# Reading an Interface: an Antibody Fv against the Acetyltransferase YjbC

One isoleucine stands out on this target. It sits on a helix, and four light-chain side chains of the starting antibody pack against it. Around it lie more greasy residues, and to one side runs a patch of glutamates facing the heavy chain. A binder here must satisfy both surfaces.

The target is the putative acetyltransferase YjbC from Bacillota. The binder is an antibody Fv, with heavy-chain residues marked H: and light-chain residues marked L:, each chain numbered sequentially.

Target sequence: MQFKRITSKKDIYFDKLMEIYNYSFPEFERRTLNDQIEVLKNKNYKCTIVYEDNILIGIILYWEFENYKYIEHLAINKDFRGQSYGSKILKDFCSDNKIIILEIDPPIDEISIKRLNFYERLGFIMQEFDHIHPPYRKIYKGHKLKIMSFKRELLKKEYDKFNKFLEYEIMKYSECNN

Starting design: VH: EVKLLESGPGLVQPSQTLSLTCTVSGFSLTSRRPSWVRQPPGKGLEWIAAISSDGSTEYNSALKSRLSINRDTSKSQVFLKMNSLQTEDTAIYFCTRLNPTGMMDYWGPGTMVTVSS VL: DIQMTQSPPSLSASLGDKVTITCQASQDIKMFLAWYQQKPGKAPRQLIRYAILPALGTPSRFSGSGSGRDFSFSISNVASEDIASYYCLQSKKGWTFGAGTKLEIK

This is the structural model for those sequences.
């Protein structure tokens, strides 16, 4: 399983990545096309395709800063769902000593509960922070999410550093801040 | 390994104040909330109080006027006080741990409190 | 306050039976419900969380279902070690236990 970073819209995989991105996430969780093109230029943003034997398996769009990795978007190509590729990608991704953070919907229904269980089985631990993700688009509000971290709890100051980076570096690539 | 251990006086007289201590290990009181639950002999479970990671408190509304929950995060201890004890306060008192959405995932063995003259 | 109505208050089963216990909430609690087992003289143990999800170490014969206001807990293939009282707990708003169900094996 191989990982390849995409850094511009001219990459031959850009259109396929955007296809998976667009069908995998609701509009309120996605950047506009222009903002997604602009964020590719940021050195901390790792817009990454995952492939095996020349077959595109999925995408992992993440940020790396200091000793943090933040998974902003993870999706499996719809043709390969249900074959444990999500867990394979995450096991490889989580094999270093960095602070690894992701967000999930609050576990209020069967779908969100199954997603919580999926990450917990991989070693992620839900945190108690009152977390709101800012909106990507002007027509939406920020939404409440739960923070999960890989195999450890986060200190308040570790969360605050991540949340400051989210607010000021990640979300500057949104309609509300450009 | 997560553990919770209650300690208390065993026997107390009516009108006195109950003081209970829960000592925790395997987690930090700044990352998970502890809670108290009681069970009168032969009866069901009743939630009493919780203290959040930021120190804010919640109480069972029927008991609130008599309760105080506090903690010492450096000693990994949680304290429950209940004023104006009556015989119906006779119960096993359990310390529990709450996960981030309020599920009680770990329980202590409990400590018996008998209110009798 | 949210009230929890648990049924039945007691039941008697033979080894290998399937038994079902229910809880009804006075208002919508989504899936913020857990099931606990308390063996005689012991502290309660979490078996099911988020209405449907087994807790760590829960035997597969235990299951939960439901959402909103109506919830069920089932034990398939009842064993002698299942002699206990069972409680539901809502955690949507405050904390409220059901009254409990005492299971006896004959």
């Amino acid at each position: 399983m191989q990982f390849k970073r995409i850094t511009s819209k001219k990459d031959i995989y850009f259109d396929k990545l955007m296809e998976i991105y667009n069908y995998s996430f609701p509009e309120f969780e996605r950047r506009t096309l222009n903002d997604q093109i602009e964020v590719l230029k940021n050195k901390n943003y790792k817009c990454t395709i995952v492939y095996e034997d020349n077959i595109l398996i999925g995408i992992i769009l993440y940020w790396e800063f200091e000793n943090y990795k933040y998974i902003e978007h993870l999706a499996i190509n719809k043709d390969f769902r249900g074959q444990s590729y999500g867990s394979k990608i995450l096991k490889d991704f989580c094999s270093d000593n960095k602070i690894i953070i992701l967000e999930i919907d609050p576990p209020i229904d069967e779908i969100s509960i199954k997603r919580l269980n999926f990450y917990e089985r991989l070693g992620f631990i839900m945190q108690e922070f009152d977390h709101i993700h800012p909106p990507y688009r002007k027509i939406y509000k920020g939404h409440k999410l739960k923070i999960m971290s890989f195999k450890r709890e986060l200190l308040k100051k570790e969360y605050d550093k991540f949340n400051k980076f989210l607010e000021y570096e990640i979300m500057k690539y949104s309609e509300c801040n450009n | 390994e997560v553990k919770l251990l209650e300690s208390g006086p065993g026997l107390v007289q009516p009108s006195q104040t109950l003081s209970l201590t829960c000592t925790v290990s395997g987690f930090s009181l700044t990352s998970r909330r502890p809670s108290w639950v009681r069970q009168p002999p032969g009866k069901g479970l009743e939630w009493i109080a919780a203290i959040s990671s930021d120190g804010s408190t919640e109480y069972n509304s029927a008991l609130k006027s008599r309760l105080s929950i506090n903690r010492d995060t450096s000693k990994s201890q949680v304290f429950l006080k209940m004023n104006s004890l009556q015989t119906e306060d006779t119960a096993i008192y359990f310390c529990t741990r709450l996960n981030p959405t309020g599920m009680m995932d770990y329980w202590g063995p409990g400590t018996m409190v008998t209110v009798s003259s | 306050d949210i009230q929890m109505t648990q049924s039945p208050p007691s039941l008697s089963a033979s080894l290998g039976d399937k038994v079902t216990i229910t809880c009804q909430a006075s208002q919508d609690i989504k899936m913020f419900l857990a099931w606990y087992q308390q063996k005689p003289g012991k502290a309660p143990r979490q078996l099911i969380r988020y209405a449907i999800l087994p807790a760590l170490g829960t035997p597969s014969r235990f299951s939960g279902s439901g959402s909103g206001r109506d919830f069920s807990f089932s034990i398939s293939n009842v064993a002698s070690e299942d002699i206990a009282s069972y409680y539901c707990l809502q955690s949507k708003k405050g904390w409220t236990f059901g009254a409990g169900t005492k299971l006896e094996i004959k």

The isoleucine is Ile113. L:Met31, L:Tyr50, L:Ile52 and L:Leu53 pack on it. On the acidic side, H:Arg32 pairs with target Glu153 and H:Arg33 with target Glu128.

Structures and outcomes alike are computed, not measured; any effect on binding described here is a prediction, and whether these designs really bind is unknown. Each mutant is compared with the template, the best design so far. Try to guess each result from the heading.

## H:R33K and H:N99Y

Predicted binding is reduced, and the template stays. H:Arg33, in CDR-H1, forms a salt bridge with target Glu128; Lys33 only grazes that residue. In CDR-H3, H:Asn99 has little contact, while Tyr99 gains a hydrogen bond to target Glu120 and packs on Met126. H:Thr101 meanwhile loses its own packing on Met126. The weakened charge pairing may outweigh what the tyrosine gains, but the two changes are not separated.

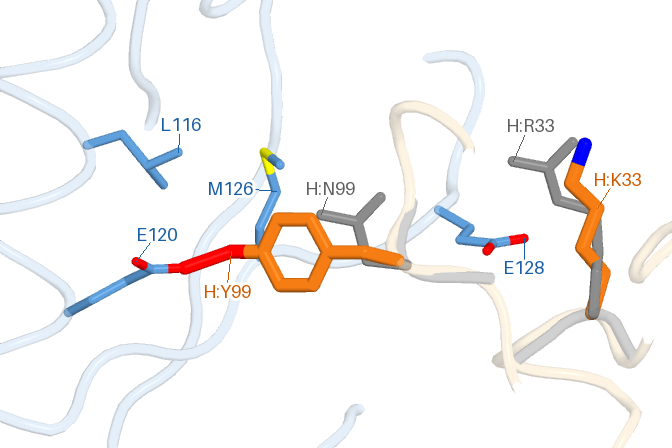
H:R33K and H:N99Y beside target Leu116, Glu120, Met126 and Glu128, with the old side chains gray, the new ones orange and the target's residues blue. These views use one predicted model apiece and draw its polar contacts as dashes; some don't hold up in repeat predictions, and the text doesn't count them.

## L:I52R

This mutant falls far behind in the prediction, so the template is kept. L:Ile52, in CDR-L2, packs on target Glu110 and Ile113. Arg52 forms a salt bridge with Glu110 but gives up Ile113, and L:Lys30 loses its packing on Ile108. Here a new salt bridge does not rescue the design, probably because a charged side chain is a poor substitute for a greasy one beside an isoleucine.

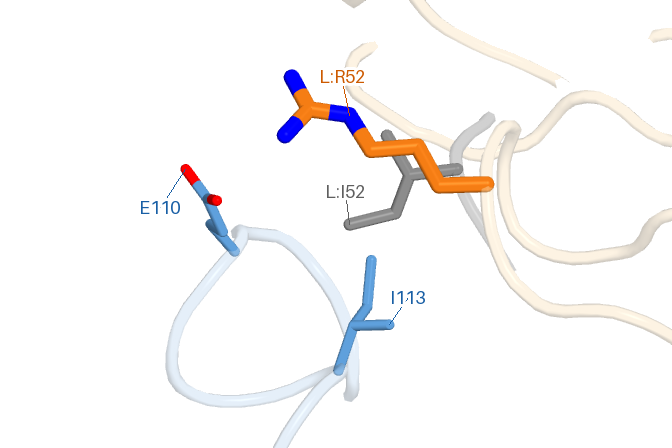
L:I52R beside target Glu110 and Ile113.

## L:Y50R

Computed binding goes down sharply; the template does not change. L:Tyr50, in CDR-L2, lies against target Pro107, Ile113 and Leu116, three nonpolar residues. The model finds no reliable placement for Arg50, so none of those contacts can be counted on. A likely reason is that arginine's charge has no partner among these residues, whereas tyrosine offers a broad aromatic ring.

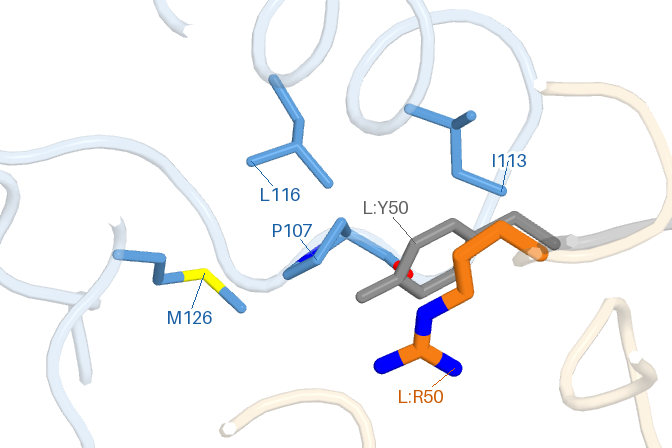
L:Y50R beside target Pro107, Ile113, Leu116 and Met126.

## H:L98H and L:M31R

The pair costs a great deal of predicted binding, and the template stands. H:Leu98, in CDR-H3, makes only slight contact with target Glu128. L:Met31, in CDR-L1, does much more, packing on Ile108, Asp109, Glu110 and Ile113. Neither His98 nor Arg31 is placed with confidence. Losing methionine's nonpolar contacts is the more visible damage, though the histidine's share remains unknown.

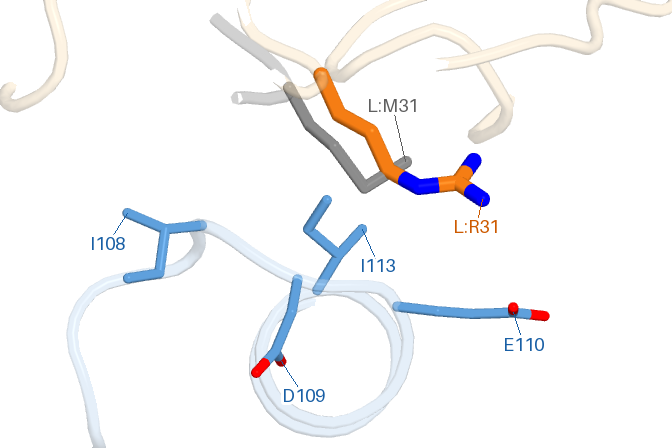
L:M31R beside target Ile108, Asp109, Glu110 and Ile113.

## L:Y50V

Predicted binding is again much reduced, so the template remains. This change keeps the side chain at L:50 nonpolar but makes it small. Val50 still packs on target Ile113, yet loses Pro107 and Leu116. On the heavy chain, H:Arg32 and H:Arg33 gain packing on Glu153 and Glu128, and H:Arg97 gains a salt bridge with Glu153. These gains do not compensate. Valine is probably too short to cover what tyrosine covers.

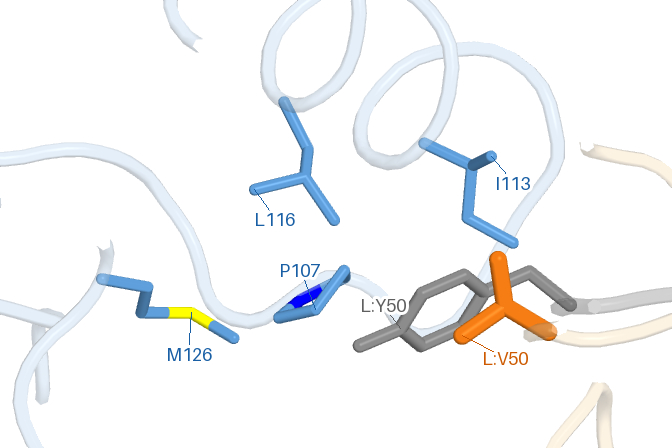
L:Y50V beside target Pro107, Ile113, Leu116 and Met126.

## H:S31G and L:L53K

This mutant comes out far behind, and the template is retained. H:Ser31, in CDR-H1, hydrogen-bonds to target Glu153; glycine has no side chain to do so. L:Leu53, in CDR-L2, packs on Ile113 and Asn117, while Lys53 has no dependable position. Placing a charge where leucine met Ile113 plausibly hurts, but the pair cannot be split into separate costs.

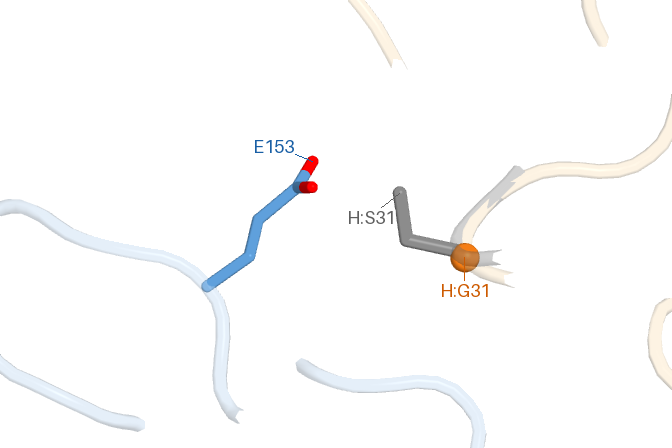
H:S31G beside target Glu153, with the mutant laid onto the earlier design's pose.

## L:Y50K and L:I52E

Computed binding drops steeply, leaving the template in place. Both changes fall in CDR-L2 and put charges where nonpolar contacts were. L:Tyr50 had covered target Pro107, Ile113 and Leu116; L:Ile52 had packed on Glu110 and Ile113. Neither Lys50 nor Glu52 settles into a trustworthy position. Glutamate also brings a negative charge towards Glu110, a likely added penalty, though the two effects are not isolated.

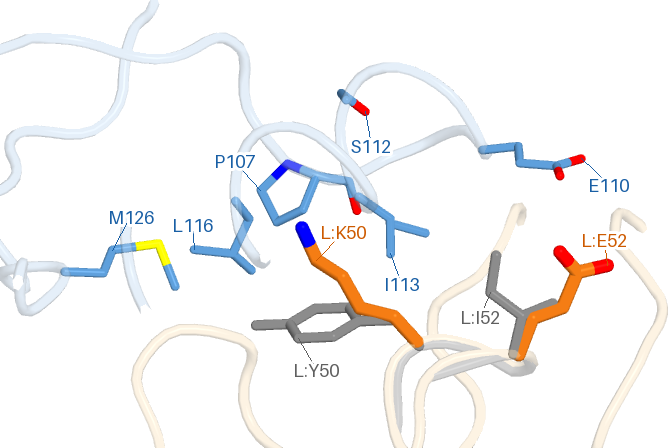
L:Y50K and L:I52E beside target Pro107, Glu110, Ser112, Ile113, Leu116 and Met126, with the mutant laid onto the earlier design's pose.

## H:R32K and H:T101I

The prediction puts this mutant far behind the template, which carries on. H:Arg32, in CDR-H1, does two jobs: a salt bridge with target Glu153 and a side-chain hydrogen bond to the backbone of Met126. Lys32 keeps the first and loses the second. In CDR-H3, Ile101 holds on to Pro107 but drops Met126. L:Met31 also loses Ile108. Arginine's extra hydrogen-bonding capacity may be what lysine lacks, but H:T101I shares the blame.

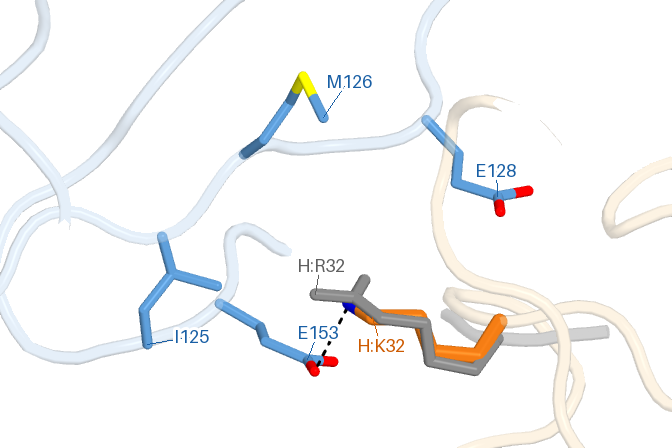
H:R32K beside target Ile125, Met126, Glu128 and Glu153.

## H:S31L and H:T101M

Predicted binding is improved, and this mutant becomes the new template, carrying H:Leu31 and H:Met101. Leu31 gives up serine's hydrogen bond to target Glu153 for loose contact with Glu128, Phe129, Leu154, Leu155 and Lys156. Met101 packs on Pro107 but not Met126, just as isoleucine did. H:Arg32 gains a salt bridge with Glu128 and H:Arg33 packs there, while H:Ser53 loses its hydrogen bond to Glu128, and L:Lys30 and L:Met31 lose Ile108. The contacts do not settle the cause; leucine's nonpolar surface near Leu154 and Leu155 may help.

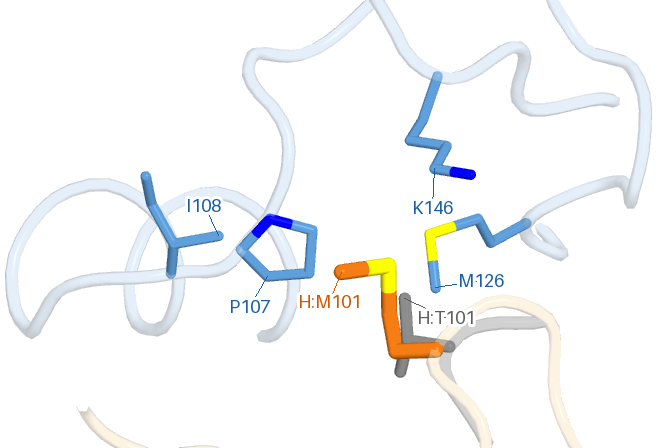
H:T101M beside target Pro107, Ile108, Met126 and Lys146.

## H:S53T and L:K30L

This mutant comes out ahead and becomes the template, adding H:Thr53 and L:Leu30. In the previous template H:Ser53, in CDR-H2, and L:Lys30, in CDR-L1, had only marginal contact with the target. Thr53 now packs on target Glu128, and Leu30 packs on Ile108. H:Arg32 loses its salt bridge with Glu128. Threonine's extra methyl group and leucine's nonpolar match to isoleucine are plausible sources of the gain, untested separately.

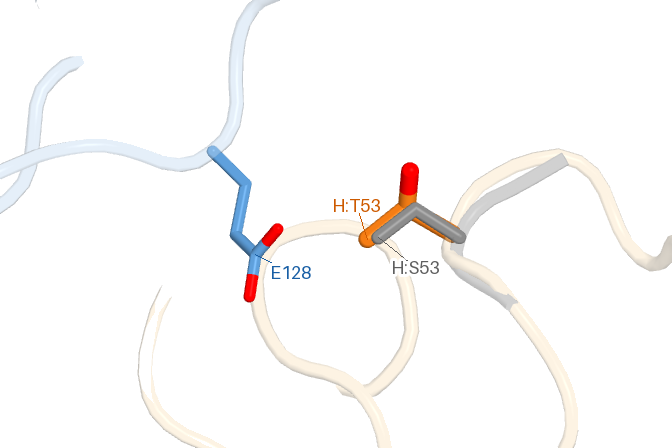
H:S53T beside target Glu128.

## H:R33Q

Computed binding goes down, and the template holds. This is a single change, so the loss belongs to it. H:Arg33 both packs on target Glu128 and forms a salt bridge with it; Gln33 is left with only marginal contact. L:Leu30 also loses its packing on Ile108. Glutamine is polar but uncharged, so it cannot replace the charge pairing, which probably explains the result.

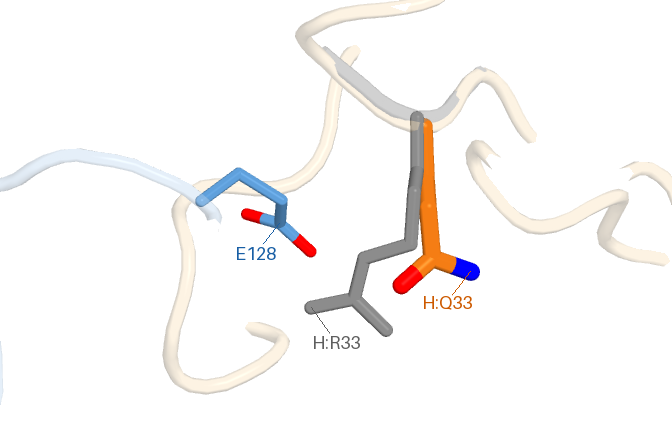
H:R33Q beside target Glu128.

## H:R32Y and L:L53S

Predicted binding is heavily reduced, and the template is unchanged. Tyr32 hydrogen-bonds to target Glu153 and packs on it, but the salt bridge and the hydrogen bond to Met126's backbone are gone. Ser53 exchanges packing on Ile113 and Asn117 for a hydrogen bond to Asn117, where L:Arg49 adds another. H:Thr53 and L:Leu30 lose their packing on Glu128 and Ile108. The new hydrogen bonds apparently cannot replace the lost charge pairing and nonpolar contact, though which change costs more is unclear.

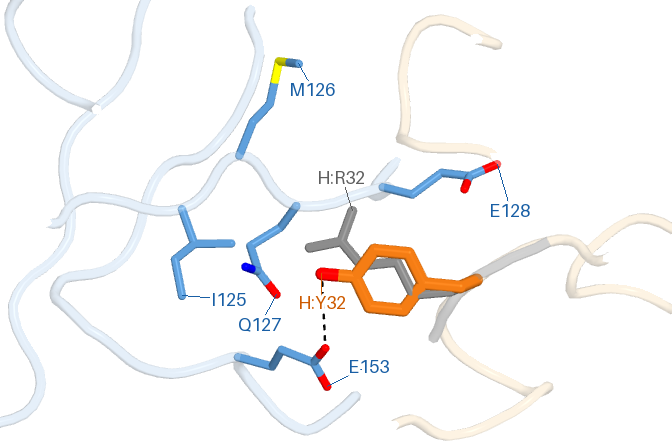
H:R32Y beside target Ile125, Met126, Gln127, Glu128 and Glu153.

## L:F32P and L:Y50V

The mutant trails in the prediction, and the template stays. L:Phe32, in CDR-L1, packs on target Ile108, which Pro32 hardly reaches. Val50 once more keeps Ile113 and loses Pro107 and Leu116. Further contacts disappear at H:Leu31, H:Thr53 and L:Ile52. Both changes shrink nonpolar side chains, so lost coverage is a reasonable explanation for the pair.

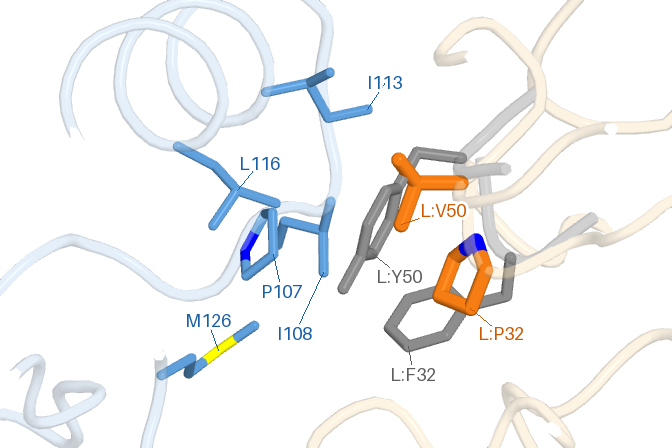
L:F32P and L:Y50V beside target Pro107, Ile108, Ile113, Leu116 and Met126.

## L:F32W and L:R49N

Predicted binding is reduced, so the template is kept. Trp32 still packs on target Ile108 and adds a side-chain hydrogen bond to the backbone of Pro107. L:Arg49, a framework residue, has a salt bridge with Glu120; Asn49 makes no stable contact. Loss of that charge pairing is the likelier cause, but tryptophan's bulk could also contribute.

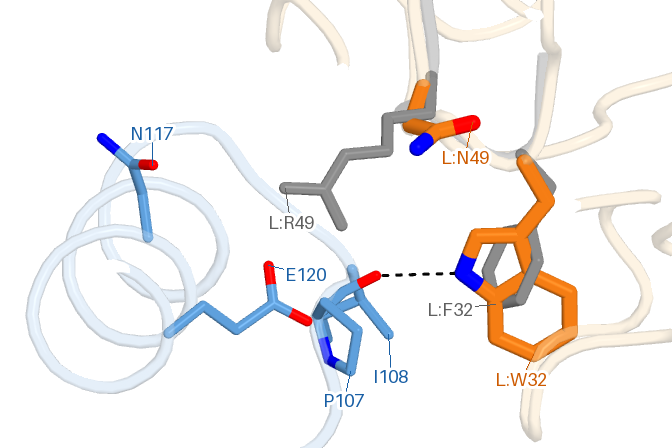
L:F32W and L:R49N beside target Pro107, Ile108, Asn117 and Glu120.

## L:F32L

Computed binding goes up, and the mutant becomes the template with L:Leu32 added. Leu32 packs on target Ile108 as phenylalanine did. L:Met31 gains a backbone-to-backbone hydrogen bond with Ile108, while L:Ile52 loses Glu110. The improvement belongs to this one change, but the contacts explain it only partly. A smaller nonpolar side chain may simply fit better here.

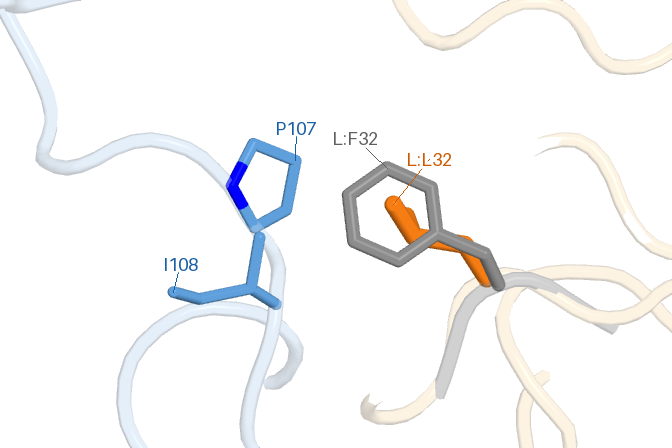
L:F32L beside target Pro107 and Ile108.

## H:R32D and L:M31Y

This mutant drops far behind, and the template stands. Asp32 replaces a positive charge with a negative one close to target Glu128 and Glu153, so repulsion replaces attraction. Tyr31 keeps Asp109 and Ile113 but loses Glu110 and both the packing and the backbone hydrogen bond at Ile108. H:Leu31 and L:Leu32 lose contacts too. The charge reversal is a strong suspect, though not an isolated one.

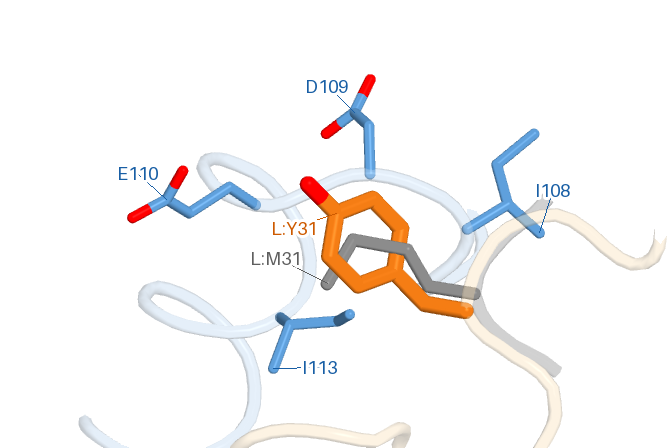
L:M31Y beside target Ile108, Asp109, Glu110 and Ile113.

## The overall best design

The L:F32L mutant is the best overall, and its predicted binding is far better than the starting design's. It carries H:S31L, H:S53T, H:T101M, L:K30L and L:F32L.

Final design: VH: EVKLLESGPGLVQPSQTLSLTCTVSGFSLTLRRPSWVRQPPGKGLEWIAAISTDGSTEYNSALKSRLSINRDTSKSQVFLKMNSLQTEDTAIYFCTRLNPMGMMDYWGPGTMVTVSS VL: DIQMTQSPPSLSASLGDKVTITCQASQDILMLLAWYQQKPGKAPRQLIRYAILPALGTPSRFSGSGSGRDFSFSISNVASEDIASYYCLQSKKGWTFGAGTKLEIK

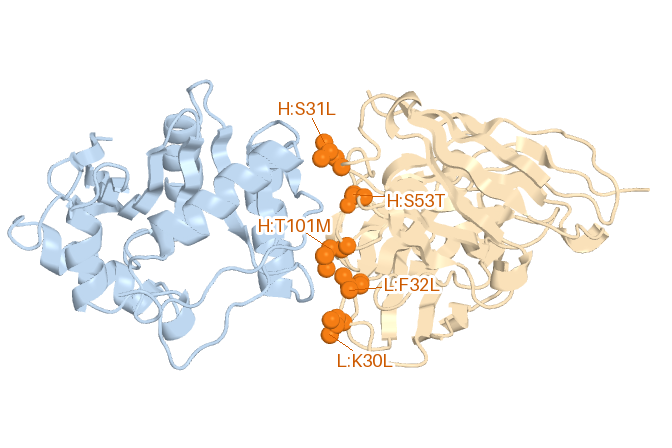
The whole final complex, with the target pale blue, the binder pale orange and the side chains that differ from the start shown as orange spheres.

## What this target wants from a binder

The predictions favor a division of labor. Towards target Glu128 and Glu153, the heavy chain needs positive charge. H:33 favors arginine: glutamine alone is worse, and lysine is worse in company. H:32 also favors arginine, since lysine, tyrosine and aspartate all fall far behind, though always alongside another change.

Towards Pro107, Ile108, Ile113 and Leu116, the light chain needs nonpolar surface. L:50 has the clearest case: tyrosine's broad ring is favored, and arginine or valine alone costs a great deal. L:52 favors isoleucine over arginine, even when arginine finds a salt bridge. Methionine at L:31 and leucine at L:53 look valuable, but their replacements were only tried in pairs. At L:32, leucine is favored over phenylalanine.

Leucine at H:31, methionine at H:101, threonine at H:53 and leucine at L:30 arrived in improving pairs, so their individual worth is open. Arginine at L:49 probably helps by pairing with Glu120.

Avoid charges in the nonpolar center, small side chains at L:50 and negative charge facing the glutamates. Above all, do not count a new polar contact as a gain until you have seen what it displaces.